# Shaping a nanobody against a gene transfer agent family protein

The target is a gene transfer agent family protein from unclassified Hyphomicrobiales, and the sequence used here may be a single domain of it. The site combines helical surface with nearby loops. The binder is a nanobody of 122 residues, with three variable loops, CDR1, CDR2 and CDR3, on a supporting framework.

Target sequence: MTGNIPLFESRTLRFDTAVIALLEETHDASICELASKMTSNNYSSRLVTDIITCALVGGGLSLNEASDLMAERIETADFRSLAALAARLVHPLLFRSTNCA

Starting nanobody: QVQLVETGGGLVQAGGSLRLSCAASGNISNIVYYGWYRQAPGKQRELVAAINDEGRIVYADSVQGRFTISRDNAKNAVYLQMNSLTPEDTAVYFCNALDVDDLDDDYGALYWGQGTQVTVSS

Modelled complex:
Amino acid sequence: MTGNIPLFESRTLRFDTAVIALLEETHDASICELASKMTSNNYSSRLVTDIITCALVGGGLSLNEASDLMAERIETADFRSLAALAARLVHPLLFRSTNCA
Amino acid sequence: QVQLVETGGGLVQAGGSLRLSCAASGNISNIVYYGWYRQAPGKQRELVAAINDEGRIVYADSVQGRFTISRDNAKNAVYLQMNSLTPEDTAVYFCNALDVDDLDDDYGALYWGQGTQVTVSS
């Protein structure tokens, strides 16, 4: 049985210090707070897309490449799937510190 | 689809204890984390505790040392042991789970229970 097609086939999706700082500045919130928003279903479409875009940049794409790929995927992907991916990407950051609640 | 059902809520006197349970059922693939959240009247929903599939745990500062989260992967369940309860713990408590489909590395789904009322009286 064929499953869902991967949204970002073979691409590395990761965060480094630079993209975390960018997310924090863009959204005026700590990465812990942003991760909590994603895991508590308190997110906007912009937060979802910014998280995935930043993960693509952290994985090696330029900002322009990541933005172009996201624009393409937004047109074709189910938004609930994008939100679940964003939550999957950031949830480990919630567990880095006992103060991240 | 996955369904989450919370049990164990109720009325308890301050200083007392309650144990909440949340059981997941349905078409489960791999639950990478569970969370417990609470919402008091007039307040935003807040994280209480979370546990991932590696056993790492986070607690809200307000419950640290009083509450204990644990999970049972064989039963697809998560628990919250709540000790030394105070009236400030009064809220509806919700569990959630992120289930990741092993056949699709980019996909997962976040599921929520309907909540269970915890009321702590003076």
């Amino acid at each position: 049985m064929t499953g869902n097609i991967p949204l970002f086939e073979s691409r590395t999706l990761r965060f480094d210090t630079a993209v975390i700082a960018l997310l924090e500045e863009t959204h005026d919130a700590s990465i812990c707070e942003l991760a909590s928003k994603m895991t508590s279903n308190n997110y906007s479409s912009r937060l979802v897309t910014d998280i995935i875009t930043c993960a693509l940049v952290g994985g090696g794409l330029s900002l322009n490449e990541a933005s172009d790929l996201m624009a393409e995927r937004i047109e074709t992907a189910d938004f609930r799937s994008l939100a679940a991916l964003a939550a999957r990407l950031v949830h480990p950051l919630l567990f880095r510190s006992t103060n991240c609640a | 689809q996955v369904q989450l059902v919370e049990t164990g809520g109720g009325l308890v006197q301050a200083g007392g204890s309650l144990r909440l349970s949340c059981a997941a059922s349905g078409n489960i693939s791999n639950i990478v984390y569970y969370g417990w959240y609470r919402q008091a009247p007039g307040k935003q929903r807040e994280l209480v505790a979370a546990i991932n599939d590696e056993g790492r745990i986070v607690y809200a500062d307000s419950v640290q040392g009083r509450f204990t989260i644990s999970r049972d992967n064989a039963k697809n369940a998560v628990y919250l042991q709540m000790n030394s309860l105070t009236p400030e713990d009064t809220a509806v408590y919700f569990c959630n789970a992120l289930d990741v489909d092993d056949l699709d590395d980019d996909y997962g789904a976040l599921y929520w229970g309907q909540g269970t009322q915890v009321t702590v009286s003076s």

Every structure and binding effect described here is a computational prediction, and none is a laboratory measurement. Numbering runs sequentially along each chain and follows no antibody scheme.

In the starting model, the nanobody's CDR2 gathers around target F95, and Y33 in CDR1 lies against target T39 and H91. CDR3 reaches target L7, T39 and R88, while framework residues Y37 and W112 cover the target's T39 to N41 stretch. Each variant is made by mutating the running best, initially the starting nanobody, and is compared with it.

## CDR2 and the surface around target F95

What happens when CDR2 takes both I51P and N52E? The variant is a poorer predicted binder. Binder I51 only grazes target F95 and N52 rests against it, but after the mutations no binding position can be modelled reliably. Proline restricts the backbone and glutamate brings a longer, charged side chain toward a nonpolar ring, so either could be responsible.

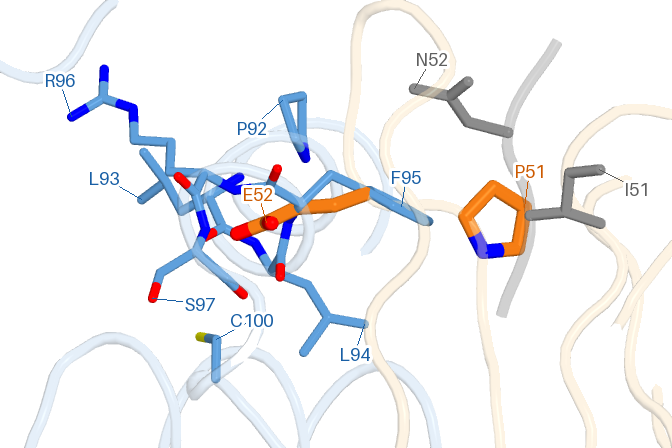
I51P and N52E are overlaid on the earlier design's pose near target L94, F95 and R96, with old side chains in gray, new ones in orange and target residues in blue. In every panel, a dashed line is a polar contact in that particular model; a bond that most other predictions lack is treated as absent in the text.

How do V32Y in CDR1 and R56Y in CDR2 fare together? Predicted affinity falls. Binder V32 lies at the edge of target H91, while R56 leans on target F95 and hydrogen bonds to its backbone. The variant's placement is uncertain, so crowding by the new rings and loss of that bond remain only possible explanations.

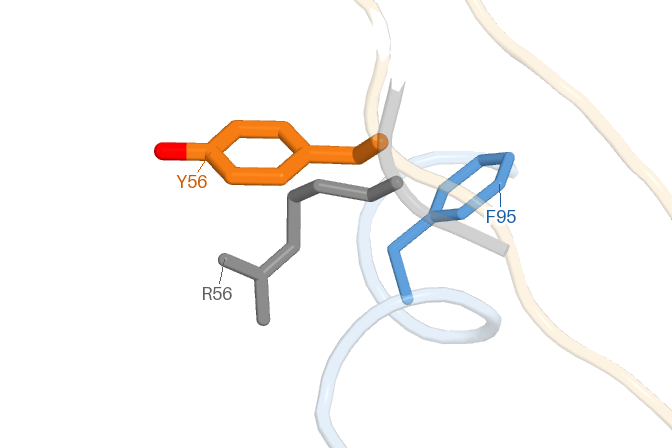
R56Y is shown with target F95.

What does I51K do in CDR2? It is predicted to be harmless, with no clear gain. Lysine skims target F95 just as isoleucine does, and binder V32 now settles against target H91. Position 51 appears to offer the target little of its side chain, which would explain why adding a charge matters so little.

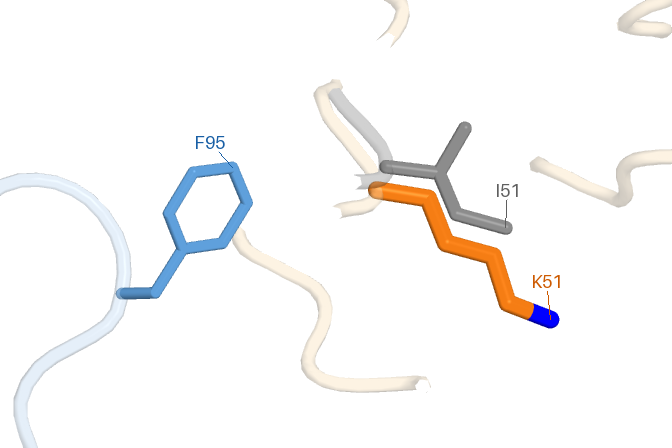
I51K is shown with target F95.

And what about V58K, further along CDR2? This variant is a far better predicted binder and becomes the running best. Valine contacts target F95, whereas lysine reaches both L94 and F95. The nanobody also repositions, bringing its V32 against target H91, its Y33 against L94 and its L98 against A84. Lysine has a long hydrocarbon stem beneath its charged tip, and no salt bridge is seen, so the benefit probably comes from extra nonpolar coverage and the new seating.

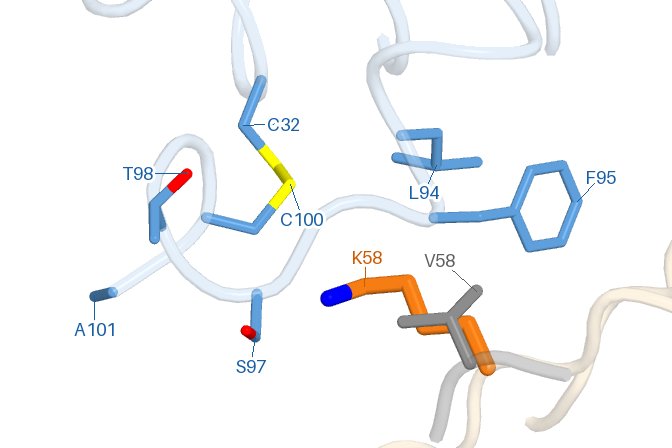
V58K is shown with target L94, F95 and neighboring residues.

## CDR3 and the helix bearing target R88

What follows from G108A in CDR3? It is predicted to stabilize the complex, and it joins V58K in the running best. Glycine merely brushes target R80, S81 and A84, while the alanine methyl group fits against A84 and R88.

The binder shifts again. The backbones of its D104 and D105 gain hydrogen bonds to target R88, and its L98 trades target A84 for H91. In exchange, binder D102 loses a salt bridge with R88 and binder Y107 leaves target F8. Alanine may both fill a small gap and steady the loop, evidently enough in the model to outweigh a lost charge pair.

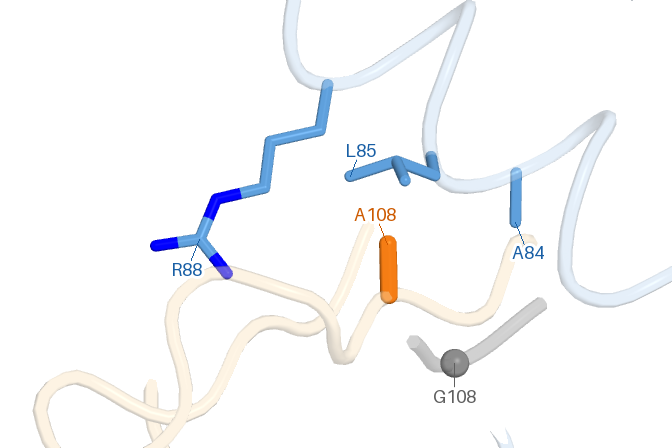
G108A is shown with target A84, L85 and R88.

What is the effect of I57V in CDR2 with D104Y in CDR3? Predicted affinity stays about level, and neither mutation is kept. Position 57 remains on the fringe of target F95. Tyrosine at 104 preserves the backbone hydrogen bond to target R88 and adds contact with target P6, while binder D106 meets target L85. A bond made by the backbone can survive a side-chain swap, but the added contacts bring no clear reward.

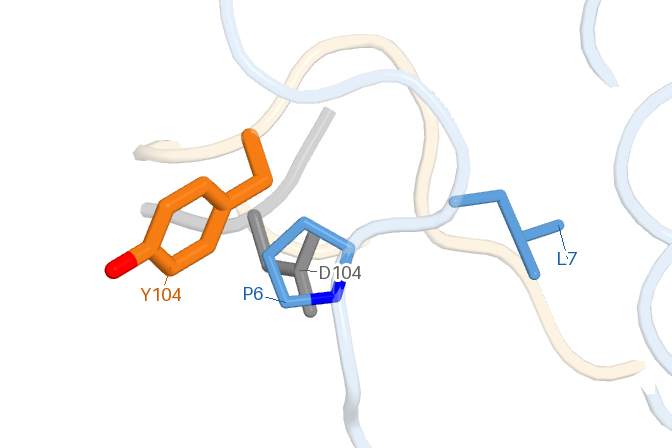
D104Y is shown with target P6 and L7.

How does CDR3 respond to D104W and L110Y? The pair is predicted to destabilize the complex severely. In the running best, binder D104 bonds to target R88 through its backbone and L110 rests on target T39. The variant has no dependable placement. Since position 104 accepts tyrosine, crowding at 110 is a reasonable suspicion, though tryptophan is larger still and could also be at fault.

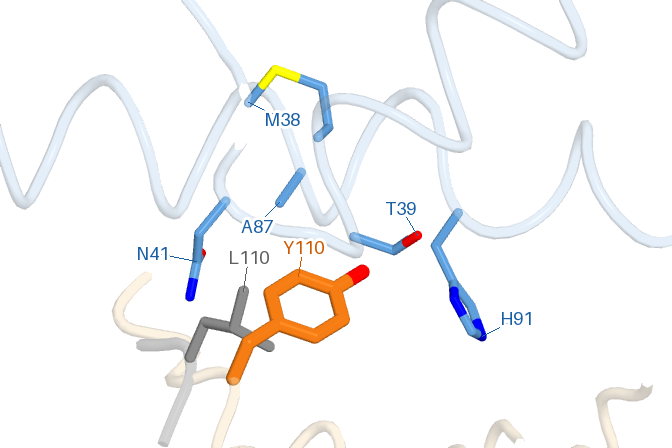
L110Y is shown with target M38, T39, N41, A87 and H91.

## The central surface around target T39, H91 and F95

What does N52D change in CDR2? Predicted affinity is essentially unchanged, and the mutation is not kept. Aspartate is nearly the same shape as asparagine and lies against target F95 in its place. Negative charge is therefore tolerated here, which suggests that charge alone does not explain the earlier result with I51P and N52E.

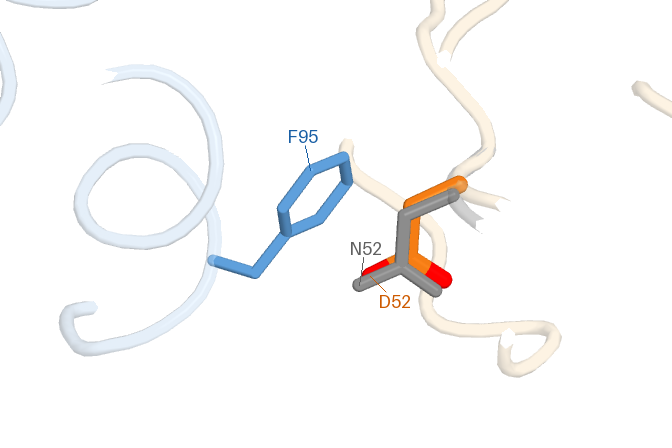
N52D is shown with target F95.

What happens with Y33L in CDR1? It is predicted to be harmless but no improvement, so tyrosine stays. Leucine spans target T39, H91 and F95 as tyrosine does, although binder A50 loses touch with F95. A sizable nonpolar side chain seems able to do this job without a ring or a hydroxyl group.

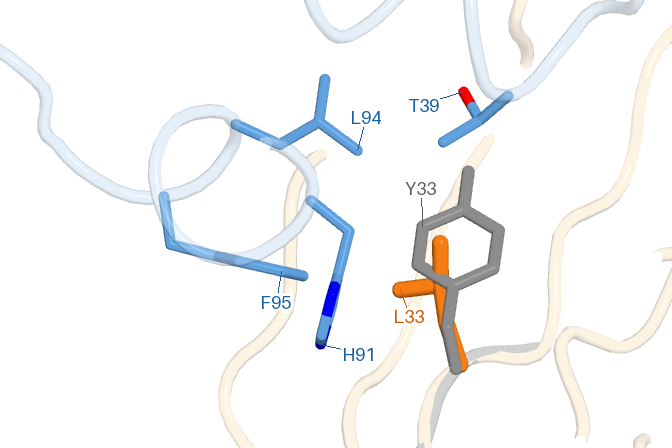
Y33L is shown with target T39, H91, L94 and F95.

What about Y33Q, combined with D101W in CDR3? The result is a much poorer predicted binder, with no trustworthy model of the complex. Glutamine puts a polar amide where tyrosine covers target T39, H91 and F95. Tryptophan adds considerable bulk where binder D101 only just reaches target R88. The two effects cannot be separated.

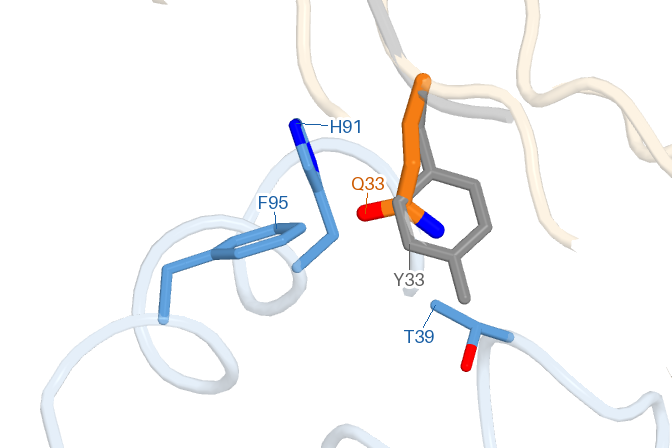
Y33Q is overlaid on the earlier design's pose with target T39, H91 and F95.

How do N52M in CDR2 and L98V in CDR3 perform? Predicted affinity falls steeply. Binder N52 adjoins target F95, and L98 nestles among target A87, R88 and H91, but the variant's contacts cannot be assigned with confidence. Valine may be too short to fill the space left by leucine, or methionine too long for position 52.

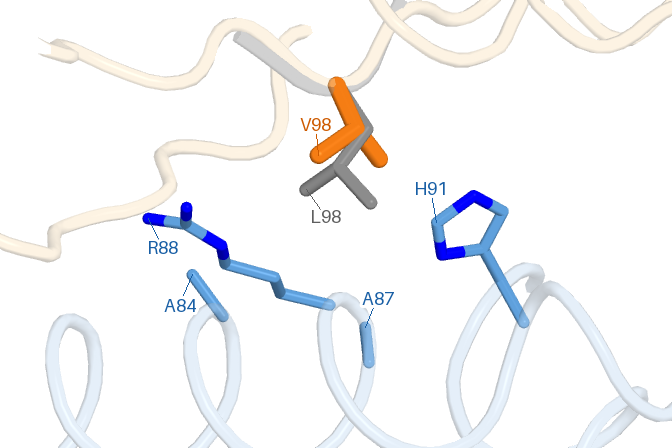
L98V is overlaid on the earlier design's pose with target A84, A87, R88 and H91.

What comes of N96Y and A108W, both in CDR3? They are predicted to be very harmful, leaving the binding position unresolved. Binder N96 hydrogen bonds to the backbone of target T39, and A108 sits close against target A84 and R88. Large rings could disrupt the first contact or overfill the second, and neither mutation is tested alone.

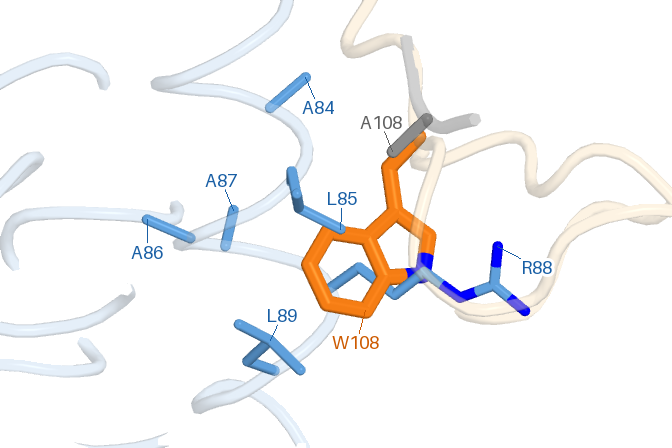
A108W is overlaid on the earlier design's pose beside the target helix from A84 to L89.

What does I57L do in CDR2? The variant is about as good a predicted binder as the running best, which stays. Leucine, like isoleucine, has only glancing contact with target F95, so rearranging the side chain's branches probably changes little that the target encounters.

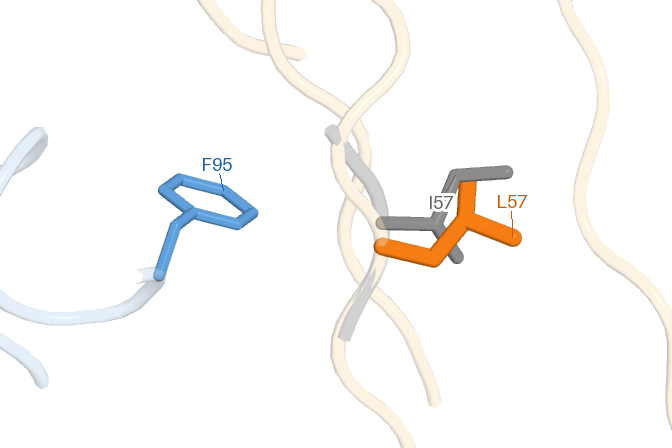
I57L is shown with target F95.

How does Y33V fare in CDR1? It is predicted to destabilize the complex. Valine keeps contact with target H91 and F95 but no longer reaches T39, and binder L98 loses its contact with target R88. Set beside the leucine variant, this suggests that position 33 needs length as well as nonpolar character.

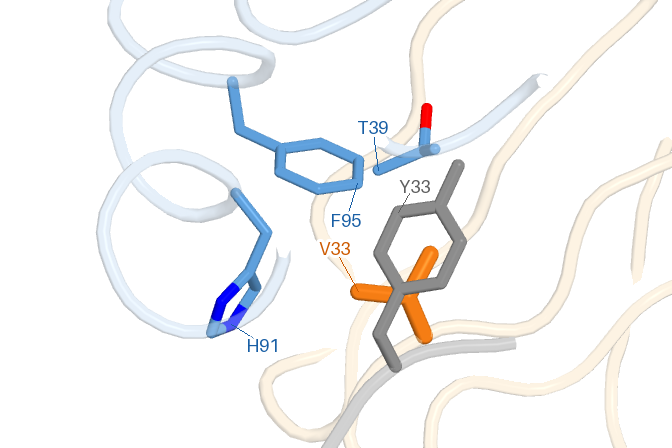
Y33V is shown with target T39, H91 and F95.

What is the effect of I57T in CDR2? Predicted affinity holds steady, and isoleucine is retained. Threonine also just skirts target F95. Valine, leucine and now a polar residue have all been tolerated at 57, as expected for a position on the margin of the interface.

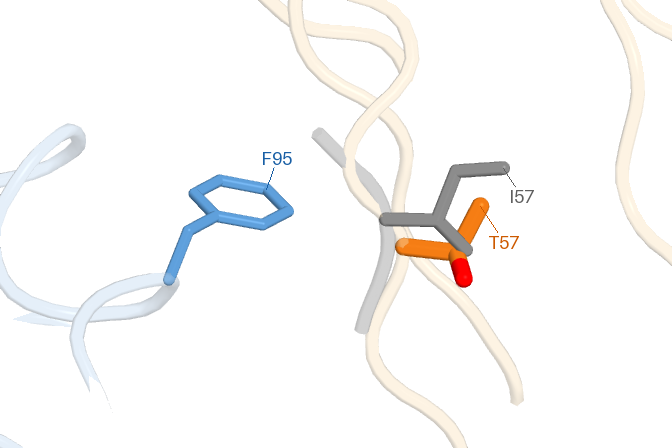
I57T is shown with target F95.

What happens when CDR1 takes Y33H? This is a poorer predicted binder. Histidine holds on to target T39 but gives up H91 and F95. Its smaller, more polar ring seems a worse match for this surface than tyrosine or leucine, so being aromatic is apparently not enough.

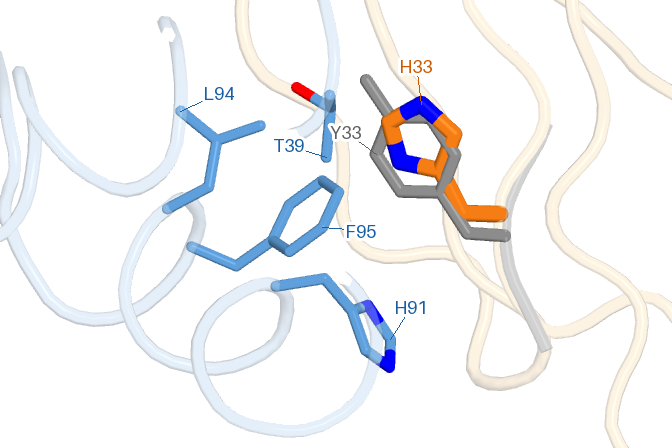
Y33H is shown with target T39, H91, L94 and F95.

And Y33T in CDR1 together with R56Y in CDR2? The combination is predicted to be harmful. Threonine retains target F95 but loses T39 and H91, while tyrosine at 56 rests against F95 as arginine does. Target R88 also loses its contact with binder L98 and its hydrogen bond to the backbone of binder D105. The result fits the need for reach at 33, but R56Y may contribute, since both variants containing it are poorer predicted binders.

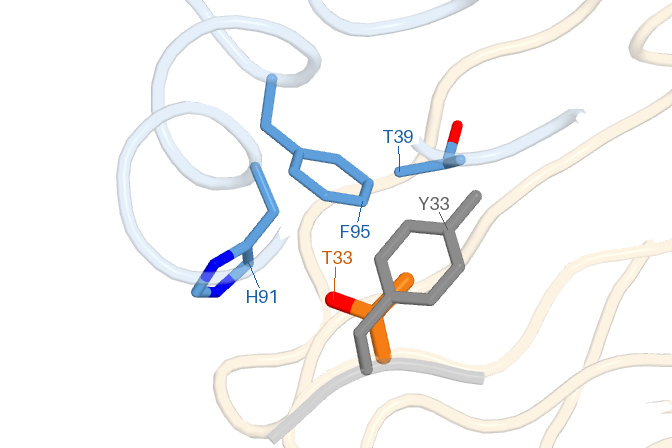
Y33T is shown with target T39, H91 and F95.

## CDR3 and the target's N-terminal loop

What do D105P and D106E do in CDR3? Together they are predicted to be helpful, and both enter the running best. Proline keeps the backbone hydrogen bond from position 105 to target R88, which is possible because its carbonyl can still accept one. Glutamate preserves aspartate's contacts with target L7 and F8, including hydrogen bonds to their backbone, and extends to P6. Proline may stiffen the loop while the longer side chain covers more of the target, but the credit belongs to the pair.

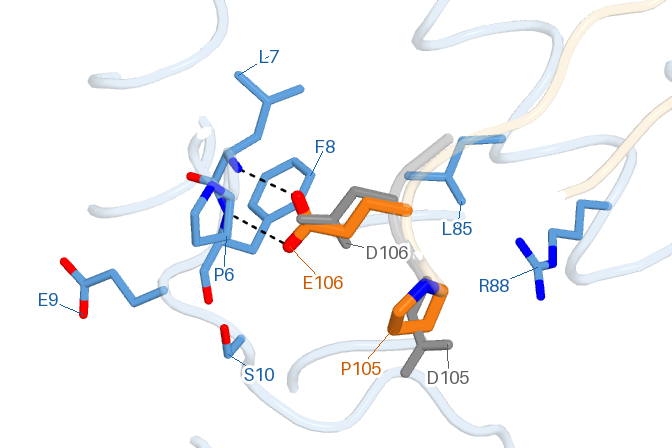
D105P and D106E are shown with target P6 to S10, L85 and R88.

What results from L103V and A108S in the same loop? Predicted affinity drops sharply. Binder L103 has no consistent target contact, and valine there only grazes target P6. Serine at 108 loses alanine's contact with target R88 and hardly meets A84. Binder D104 also loses its backbone bond to R88, and binder E106 loses both its contact with target P6 and its bond to the L7 backbone. A hydroxyl group may suit the snug space at 108 poorly, although L103V could also reshape the loop.

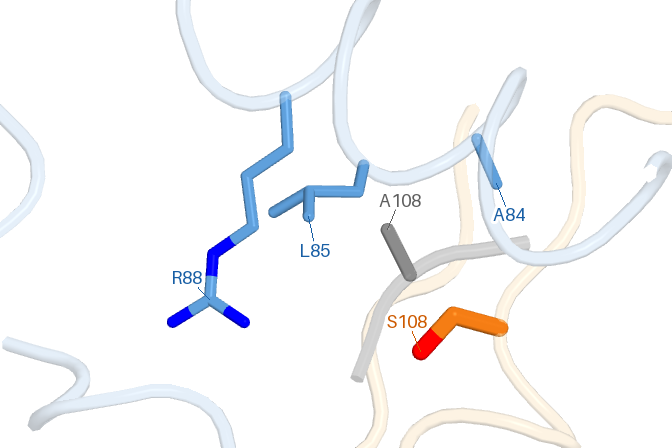
A108S is shown with target A84, L85 and R88.

## The complete interface

The best design overall carries V58K, G108A, D105P and D106E. It is a far better predicted binder than the starting nanobody, and its interface is modelled with confidence.

Final nanobody: QVQLVETGGGLVQAGGSLRLSCAASGNISNIVYYGWYRQAPGKQRELVAAINDEGRIKYADSVQGRFTISRDNAKNAVYLQMNSLTPEDTAVYFCNALDVDDLDPEYAALYWGQGTQVTVSS

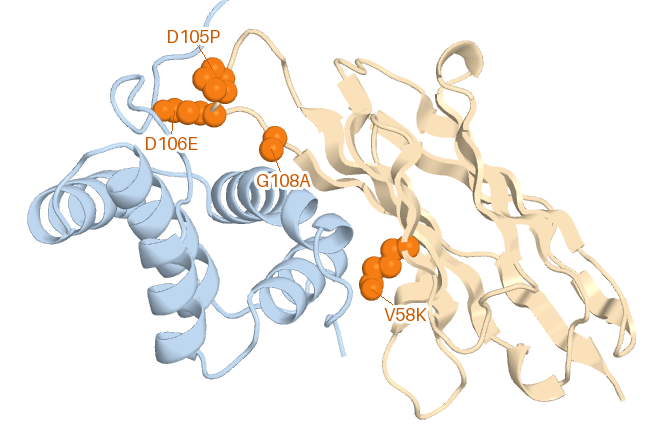
The whole final complex is shown with the target in pale blue, the binder in pale orange and the side chains that differ from the start as orange spheres.

Around target H91, L94 and F95, the predictions favor side chains with reach and nonpolar surface. Lysine at binder position 58 covers L94 and F95, and tyrosine or leucine at 33 bridges T39, H91 and F95. Binder position 52 accepts asparagine or aspartate, while the substitutions tolerated at 51 and 57 offer no predicted gain.

Along the target helix from A84 to H91, the predictions favor a small alanine at binder position 108, with L98 alongside and the CDR3 backbone hydrogen bonding to R88. At target P6 to F8, they favor the binder's P105 and E106 as a pair. Binder Y37 and N96 hydrogen bond to the backbone of target T39, with L110 and W112 covering the T39 to N41 stretch, although the importance of these residues is not tested individually.

The clearest things to avoid are valine and histidine at binder position 33, with short or polar residues there generally suspect. The predictions also discourage shortening L98, putting serine or tryptophan at 108, and placing tyrosine at 56, 96 or 110, though each of these warnings rests on paired mutations.